Antibody mutations against a Nonomuraea Ig-like domain-containing protein

The target was an Ig-like domain-containing protein from Nonomuraea: MVGWCIAVLGAAMLAAPSTQAAGGYICVTGEFSQGRVSAENCAGNGLRDVTVIIWYGDAGTYTCRNATFYPLASHLEATGCAV

The starting antibody Fv, numbered sequentially along each chain, was: VH: DVQLQESGPSLVKPSQTLSLTCSVTGDSITNGFWSWIRKFPGNRLEYMGFVVSRGITDYNPSLKSRISITRDTSKNQYYLDLNSVTTEDTATYYCANTPRGYWGQGTLVTVSA VL: DIVLTQSPATLSVTPGNSVSLSCRASQSILSILHWYQQKSHESPRLLIKYASTLESGIPSRFSGSGSGTDFTLSINSVETEDFGMYFCQQLLSPPPTFGGGTKLEIK

Backbone model:
């Protein structure tokens, strides 16, 4: 039984490519709290599995599951975010 | 169709202030970040600084004592002032929004006695 | 500041052949790197975003790869309009610095 699962796991490990987030945003300022990012003066695209870079404020790189971008305001709201 | 266009003098004397204007059409400068970049002889690019919403600025530390970036949202223009120039400031100056891939045509400014 | 080192400084190629241009960062920039093309007497044109995402309207013969510190711009089957300067830029942290450029020229 265990050998069966090991063979499948081995193939899955080799087939699991390292991929970057589907999209990304670069933001001048932003705040991170409770898995949410609210950021300003952003540029980028993407709705799911995005990388969000904040230069100032809660500066850092965040991986977020969902993002809503408001292009006229250059404002980003993202959720499911982790450092 | 966002367009950026630099304007200003092509010749500035040492110790004077270099002043440039970026006119933006097709988008508002009220939000987002709007920058100045220069290209030296020999093709080296230098990021100079930007202005964002509410007129907040951030400058390359190497220029911080000499640079000022301002804007006039009613004209949809933003400006570069570089004080106390030397011949080492001779470059092609670009206004740009690089994350969005927007660049002006560039303007060569020569600093010469 | 994060330093980007591009190599080679000059790359000579016969049209129809393929080339690869290198950009190396002084510290990890994840994949937060853009590639630009600048032809003589023109402004820079964005080619690649975030190391590997092709900008809209850019021919598919251009591609980007890499992460961390080592990045590559590839041009498959170089065309005569491709000659000019190529720059990388990091946008992970301010100031968003540029590489020194690679000149692509006809052999």
């Amino acid at each position: 039984m265990v050998g069966w699962c090991i063979a499948v796991l081995g193939a899955a490990m080799l087939a699991a490519p390292s991929t970057q987030a589907a999209g990304g945003y670069i933001c001048v300022t932003g705040e991170f709290s409770q898995g949410r990012v609210s950021a300003e003066n952003c540029a980028g695209n993407g709705l799911r599995d995005v990388t969000v870079i904040i230069w100032y404020g809660d500066a850092g790189t965040y991986t977020c599951r969902n993002a809503t971008f408001y292009p006229l305001a250059s404002h980003l709201e993202a959720t499911g975010c982790a450092v | 169709d966002v367009q950026l266009q630099e304007s200003g003098p092509s010749l500035v004397k040492p110790s004077q202030t270099l002043s440039l204007t970026c006119s933006v059409t097709g988008d508002s400068i009220t939000n987002g970040f709007w920058s100045w970049i220069r290209k030296f002889p020999g093709n080296r690019l230098e990021y100079m600084g930007f202005v964002v919403s509410r007129g907040i600025t951030d400058y390359n530390p190497s220029l911080k004592s000499r640079i000022s970036i301002t804007r006039d949202t009613s004209k949809n223009q933003y400006y570069l002032d570089l004080n106390s120039v030397t011949t080492e400031d001779t470059a092609t100056y670009y206004c740009a929004n690089t994350p969005r891939g927007y660049w002006g045509q560039g303007t060569l400014v020569t600093v010469s006695a | 500041d994060i330093v980007l080192t591009q190599s080679p400084a000059t790359l000579s190629v016969t049209p129809g052949n393929s080339v690869s241009l290198s950009c190396r960062a002084s510290q990890s920039i994840l994949s937060i790197l853009h590639w630009y093309q600048q032809k003589s007497h023109e402004s820079p044109r964005l080619l690649i975003k975030y190391a590997s995402t092709l900008e809209s309207g850019i021919p598919s013969r251009f591609s980007g790869s890499g992460s961390g510190t080592d990045f590559t711009l590839s041009i498959n089957s170089v065309e005569t309009e491709d000659f000019g300067m190529y720059f990388c830029q990091q946008l992970l942290s301010p100031p968003p610095t540029f590489g020194g450029g690679t000149k692509l020229e006809i052999k």

All structures and outcomes here were computed predictions of the interface, and none was measured experimentally.

1. The first design combined heavy-chain p.Gly32Asn + light-chain p.Ser93Thr + p.Pro94Lys, and scored far below the start. Gly32 in CDR-H1 had hydrogen-bonded through its backbone to target Asn41 and Ser74. In CDR-L3, Ser93 had grazed target Trp55, and Pro94 had rested against Trp55 and Tyr56. The variant could not be placed reliably on the target, and no single mutation could be blamed.

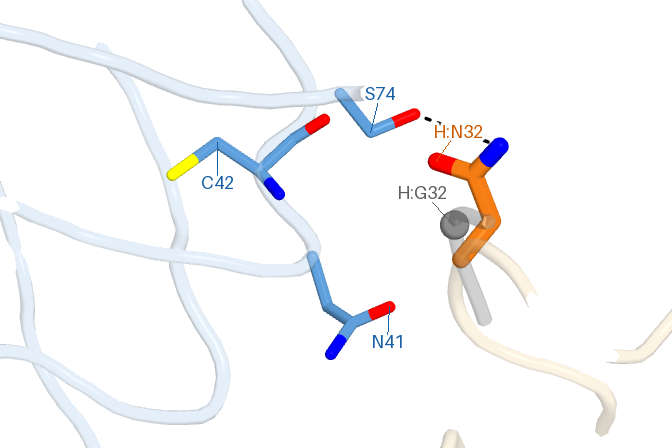
Heavy-chain p.Gly32Asn near target Asn41, Cys42 and Ser74, with the old side chain gray, the new one orange and target residues blue. Throughout, dashed lines are the polar contacts of just the one model drawn; the text counts only contacts that most of the models share.

2. With light-chain p.Leu92Pro, predicted affinity fell sharply. Leu92 had lain against target Ile53 and hydrogen-bonded through its backbone to Trp55. Proline restricts the backbone and lacks an amide hydrogen, so it may have distorted CDR-L3, although no dependable pose emerged to show this.

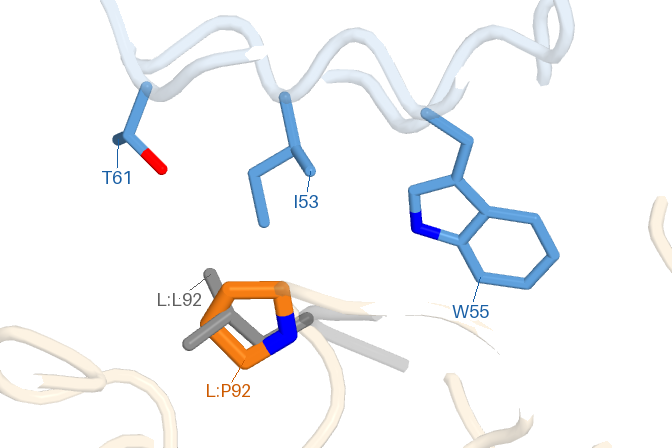
Light-chain p.Leu92Pro with target Ile53, Trp55 and Thr61.

3. Light-chain p.Leu91Phe scored below the working design, still the starting antibody. Phenylalanine kept leucine's contact with target Ile26 but lost its backbone hydrogen bond to Trp55. The antibody shifted, trading several heavy-chain contacts and separating light-chain Tyr50 from Ile26. The ring was probably too bulky for this spot.

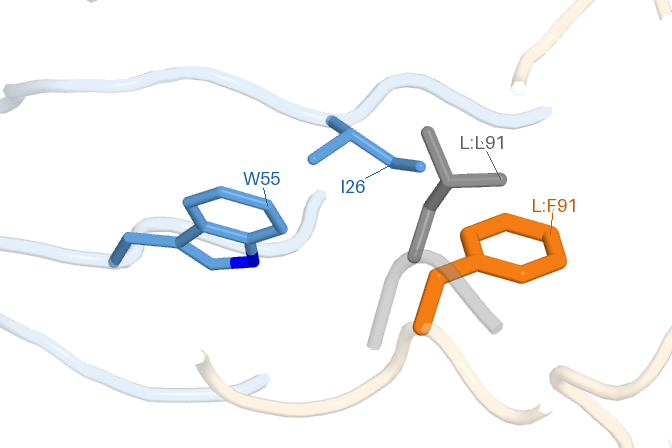
Light-chain p.Leu91Phe beside target Ile26 and Trp55.

4. Predicted affinity fell with heavy-chain p.Asp58Leu, in CDR-H2. Aspartate had both touched target Tyr56 and hydrogen-bonded to it, whereas leucine could only touch it. Heavy-chain Phe33 gained contact with target Trp55, but this apparently did not repay the lost polar bond.

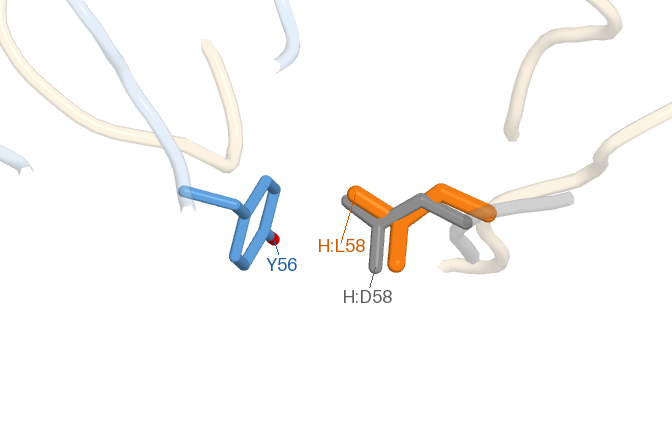
Heavy-chain p.Asp58Leu next to target Tyr56.

5. Heavy-chain p.Gly32Lys + p.Val52Asn + light-chain p.Leu91Thr scored far below the working design. A long, charged side chain replaced the glycine, while polar ones replaced Val52, which had met target Val28 and Asn41, and Leu91, which had met Ile26. The resulting pose was too uncertain to separate their effects.

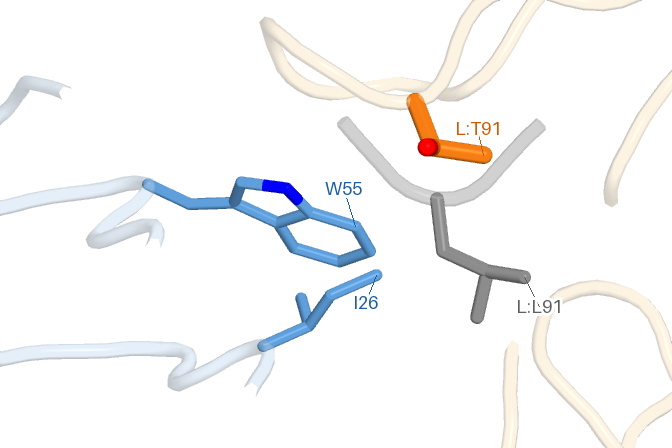
Light-chain p.Leu91Thr with target Ile26 and Trp55.

6. Light-chain p.Pro94His brought a large fall in predicted affinity. Proline had set its compact ring against target Trp55 and Tyr56, and with histidine no convincing complex was found. Proline pairs well with aromatic faces and also stiffens a loop, and either role might have been missed.

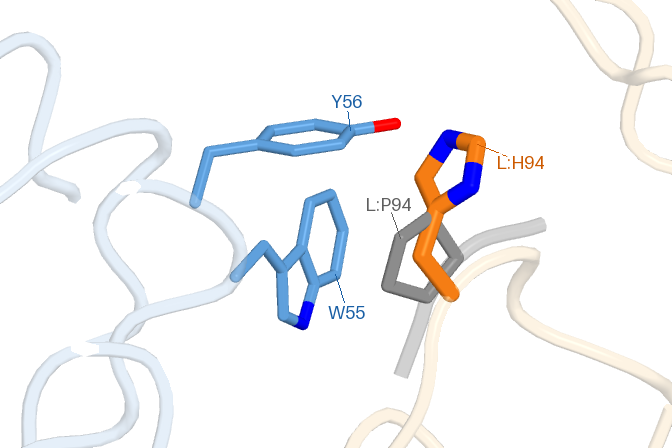
Light-chain p.Pro94His beside target Trp55 and Tyr56.

7. The design with light-chain p.Leu91Val scored below the working design. The shorter valine retained the backbone bond to target Trp55 but no longer reached Ile26. As the pose shifted, heavy-chain Phe33 and Ser53 gained contacts, while heavy-chain Asn31 and Gly32 lost hydrogen bonds. In this setting, leucine seemed to fit better than either a larger or a smaller side chain.

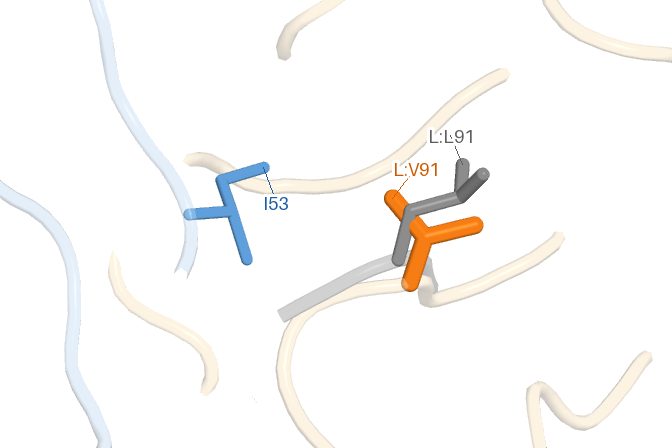
Light-chain p.Leu91Val near target Ile53, with the old binder superimposed on the new pose.

8. Light-chain p.Tyr50His, in CDR-L2, lowered predicted affinity. Tyrosine had covered target Gly24 and Ile26 and hydrogen-bonded to the Gly24 backbone. Histidine made no lasting contact with the target, presumably because its smaller ring lacked the reach of tyrosine and its hydroxyl.

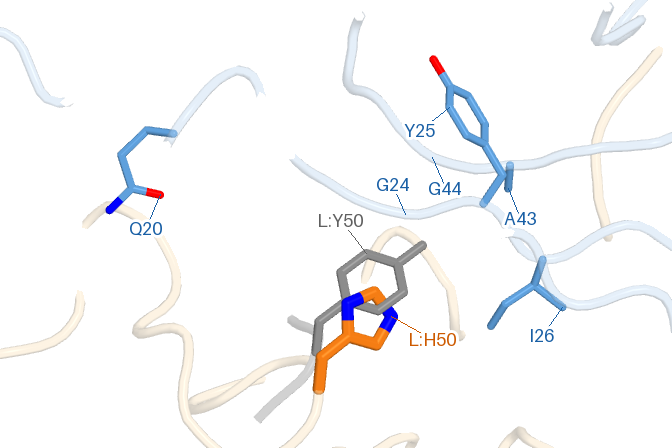
Light-chain p.Tyr50His with target Gly24, Tyr25 and Ile26.

9. Heavy-chain p.Val52Thr scored above the start and became the working design. This CDR-H2 residue stayed against target Asn41 but let go of Val28. Elsewhere in the heavy chain, Phe33 gained contact with target Trp55 and Pro99 with Ile26, while Asn31 and Ser53 lost hydrogen bonds. Threonine is valine's size but more polar, which may have suited Asn41, although no new hydrogen bond appeared. The mixed contact changes did not fully explain the gain.

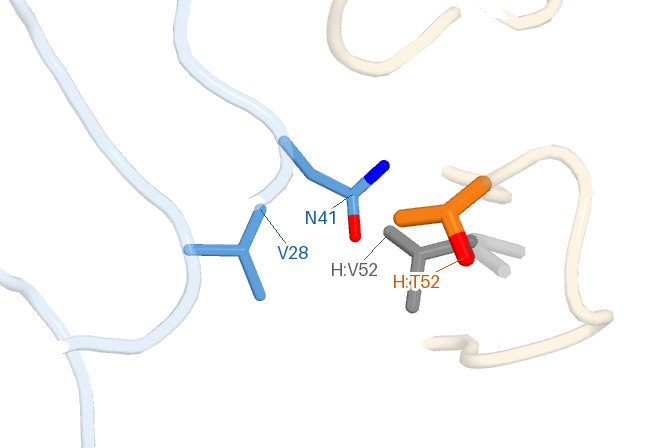
Heavy-chain p.Val52Thr near target Val28 and Asn41.

10. Predicted affinity dropped when light-chain p.Tyr50Glu was added to the new working design. Tyrosine had been resting on target Gly24, whereas glutamate only brushed Thr51. A flexible, charged side chain was probably a poor substitute for a broad ring over this uncharged surface.

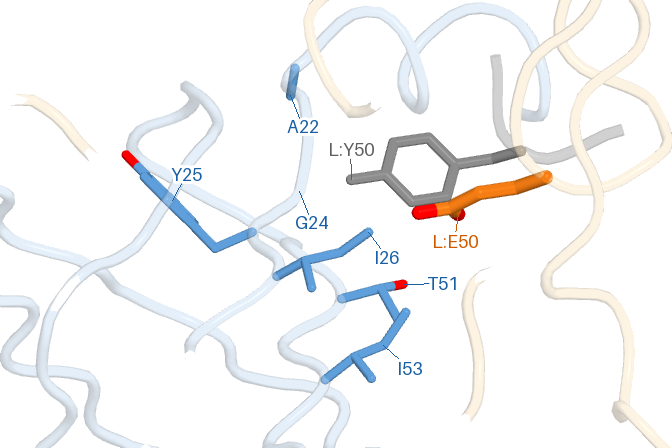
Light-chain p.Tyr50Glu among target Gly24, Ile26, Thr51 and Ile53.

11. Light-chain p.Leu30Trp + p.Thr53Ile + p.Pro96Arg scored far below the working design. The original residues, one in each light-chain CDR, had contacted target Thr61, Ala22 and Trp55, respectively. All three replacements were larger, so crowding was plausible, but without a trustworthy pose the cause remained open.

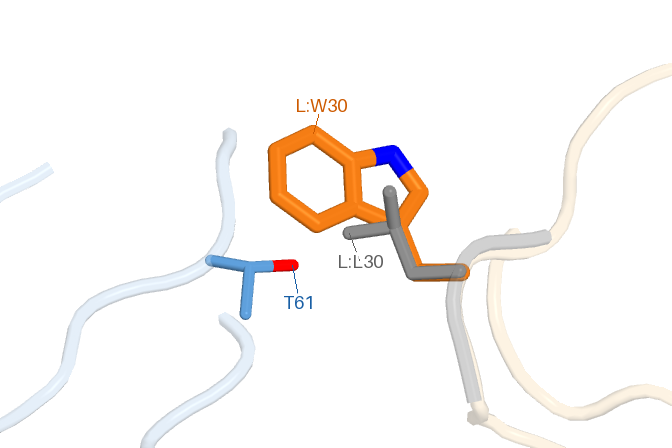
Light-chain p.Leu30Trp near target Thr61, with the variant overlaid on the earlier design's pose.

12. Heavy-chain p.Asn97Gly sent predicted affinity down steeply. This CDR-H3 asparagine had only skimmed target Ala43, and glycine made no consistent contact. Yet heavy-chain Gly32 lost its bond to target Ser74, Phe33 exchanged Trp55 for Asn41, and Pro99 left Ile26. These wider effects suggested that Asn97 helped hold the loops in shape.

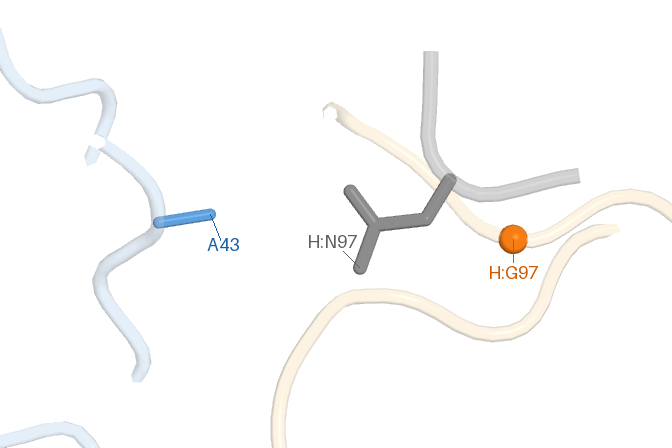
Heavy-chain p.Asn97Gly beside target Ala43.

13. Heavy-chain p.Thr52Asp + light-chain p.Leu91Phe + p.Leu92Val scored well beneath the working design, by a large margin. The mutations put a charge beside target Asn41 and altered both leucines whose backbones had bonded to Trp55. No reliable binding arrangement emerged. Phe91 had already been unfavorable alone, but its share of this loss was unknown.

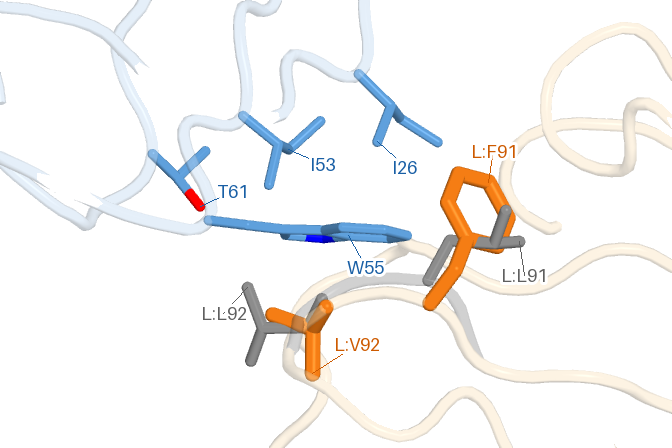
Light-chain p.Leu91Phe + p.Leu92Val near target Ile26, Ile53, Trp55 and Thr61, overlaid on the earlier design's pose.

14. With light-chain p.Leu30Asp, in CDR-L1, predicted affinity rose, and the mutation joined heavy-chain Thr52 in the working design. Leucine had simply leaned on target Thr61, whereas aspartate formed a hydrogen bond with it. No other contacts changed, so giving this polar residue a polar partner was the likely benefit.

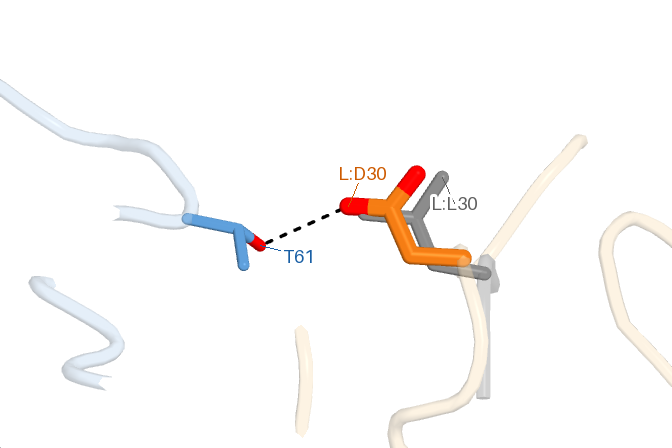
Light-chain p.Leu30Asp next to target Thr61.

15. Heavy-chain p.Gly32Gln + light-chain p.Tyr50His + p.Ser93Asn scored far below the working design. Gln32 kept the backbone bond to target Ser74, reached Cys42 and Ala43, and bonded to the Gly44 backbone. However, His50 lost the contact with target Gly24, and Asn93, like serine, hardly met Trp55. Light-chain Leu92 also lost its bond to Trp55, while heavy-chain Asp58 and Arg100 lost packing against target Tyr56 and Ala43. The local gains evidently did not offset losses across the interface.

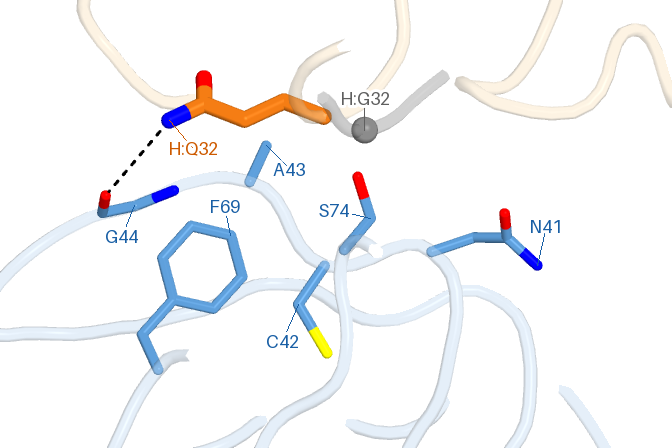
Heavy-chain p.Gly32Gln among target Cys42, Ala43, Gly44 and Ser74.

16. For heavy-chain p.Gly32Lys + light-chain p.Tyr50Trp + p.Leu92Gly, predicted affinity fell a long way. Trp50 lay against target Ile26 and Ile53 instead of Gly24. Lys32 and Gly92 lost the backbone bonds to target Ser74 and Trp55, respectively, and the same Asp58 and Arg100 packing disappeared again. Losing bonds on both chains may have mattered, but no mutation was tested alone.

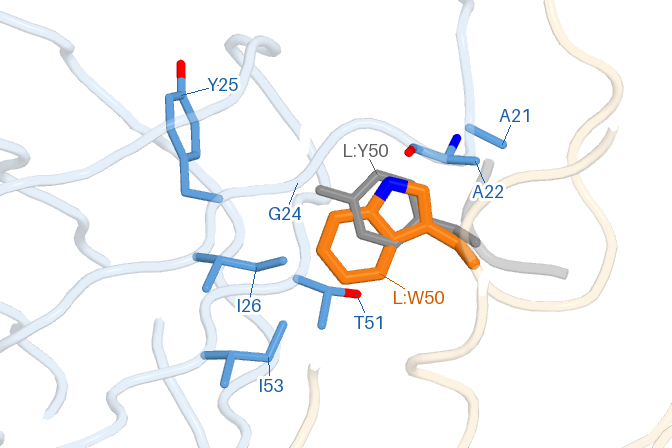
Light-chain p.Tyr50Trp with target Gly24, Ile26, Thr51 and Ile53.

17. Heavy-chain p.Asn31Ser + light-chain p.Ile32Ala + p.Leu91Val scored above the working design, and all three were carried forward. Asn31 had made only glancing contacts, whereas Ser31 hydrogen-bonded to the backbone of target Pro71. Ala32 still touched target Ile53, and Val91 kept both the Ile26 contact and the Trp55 bond. Light-chain Tyr50 added a bond to the target Tyr25 backbone and contact with Thr51, and Asp30 packed against Thr61, although Leu92 lost its Trp55 bond. Three smaller side chains may have allowed a closer fit. Val91 had been unfavorable alone in the starting antibody, so context apparently mattered, and credit belonged to the combination.

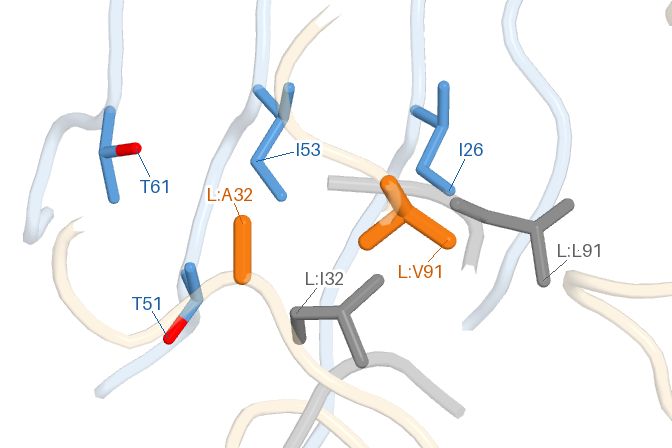
Light-chain p.Leu91Val + p.Ile32Ala with target Ile26, Thr51, Ile53 and Thr61.

18. Heavy-chain p.Ser31Leu scored about level with the working design, which kept its serine. Leucine replaced the hydrogen bond to the target Pro71 backbone with nonpolar contact against that residue, and heavy-chain Thr30 gained a backbone bond to target Ser74. The exchanges seemed to balance out.

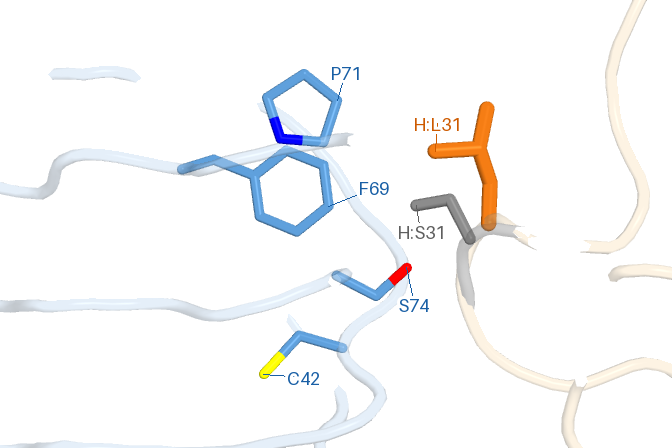
Heavy-chain p.Ser31Leu near target Cys42, Phe69, Pro71 and Ser74.

The best design overall was design 17, which carried heavy-chain p.Asn31Ser + p.Val52Thr + light-chain p.Leu30Asp + p.Ile32Ala + p.Leu91Val. It scored far above the start, and its interface was predicted with confidence.

Its sequence was: VH: DVQLQESGPSLVKPSQTLSLTCSVTGDSITSGFWSWIRKFPGNRLEYMGFVTSRGITDYNPSLKSRISITRDTSKNQYYLDLNSVTTEDTATYYCANTPRGYWGQGTLVTVSA VL: DIVLTQSPATLSVTPGNSVSLSCRASQSIDSALHWYQQKSHESPRLLIKYASTLESGIPSRFSGSGSGTDFTLSINSVETEDFGMYFCQQVLSPPPTFGGGTKLEIK

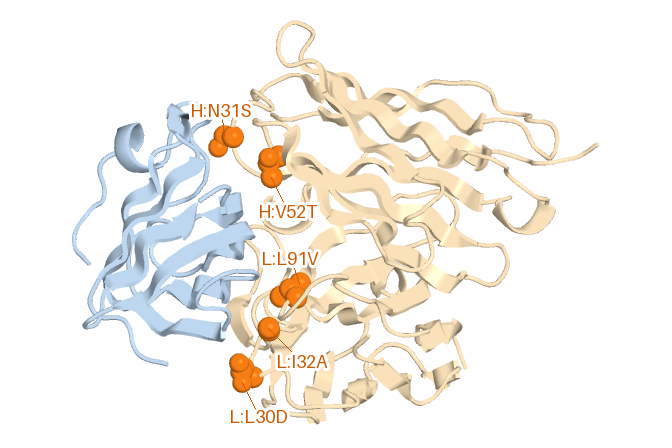
The whole final complex, with the target pale blue, the binder pale orange and side chains that differ from the start shown as orange spheres.

The predictions favored a snug, nonpolar cover for target Ile26, Val28, Ala43, Ile53 and Trp55. Heavy-chain Phe33, Phe50 and Pro99 supplied it together with light-chain Ala32, Val91, Pro94 and Pro96. Light-chain position 91 suited an aliphatic residue that maintained both the Ile26 contact and the backbone bond to Trp55, with the preferred size apparently depending on the rest of the design. Light-chain position 50 favored tyrosine, which both packed and bonded to the backbone of target Gly24 and Tyr25.

Around that core, the predictions favored short polar side chains: light-chain Asp30 for target Thr61, heavy-chain Asp58 for Tyr56 and heavy-chain Thr52 beside Asn41. Heavy-chain position 31 accepted either serine or leucine against target Pro71.

The changes to avoid, on these predictions, were proline at light-chain 92, histidine at 94, phenylalanine at 91, and histidine or glutamate at 50, along with leucine at heavy-chain 58 and glycine at 97. Heavy-chain Gly32, with its backbone bond to target Ser74, also looked safest left alone, since every design that replaced it scored far lower, though always with other mutations present.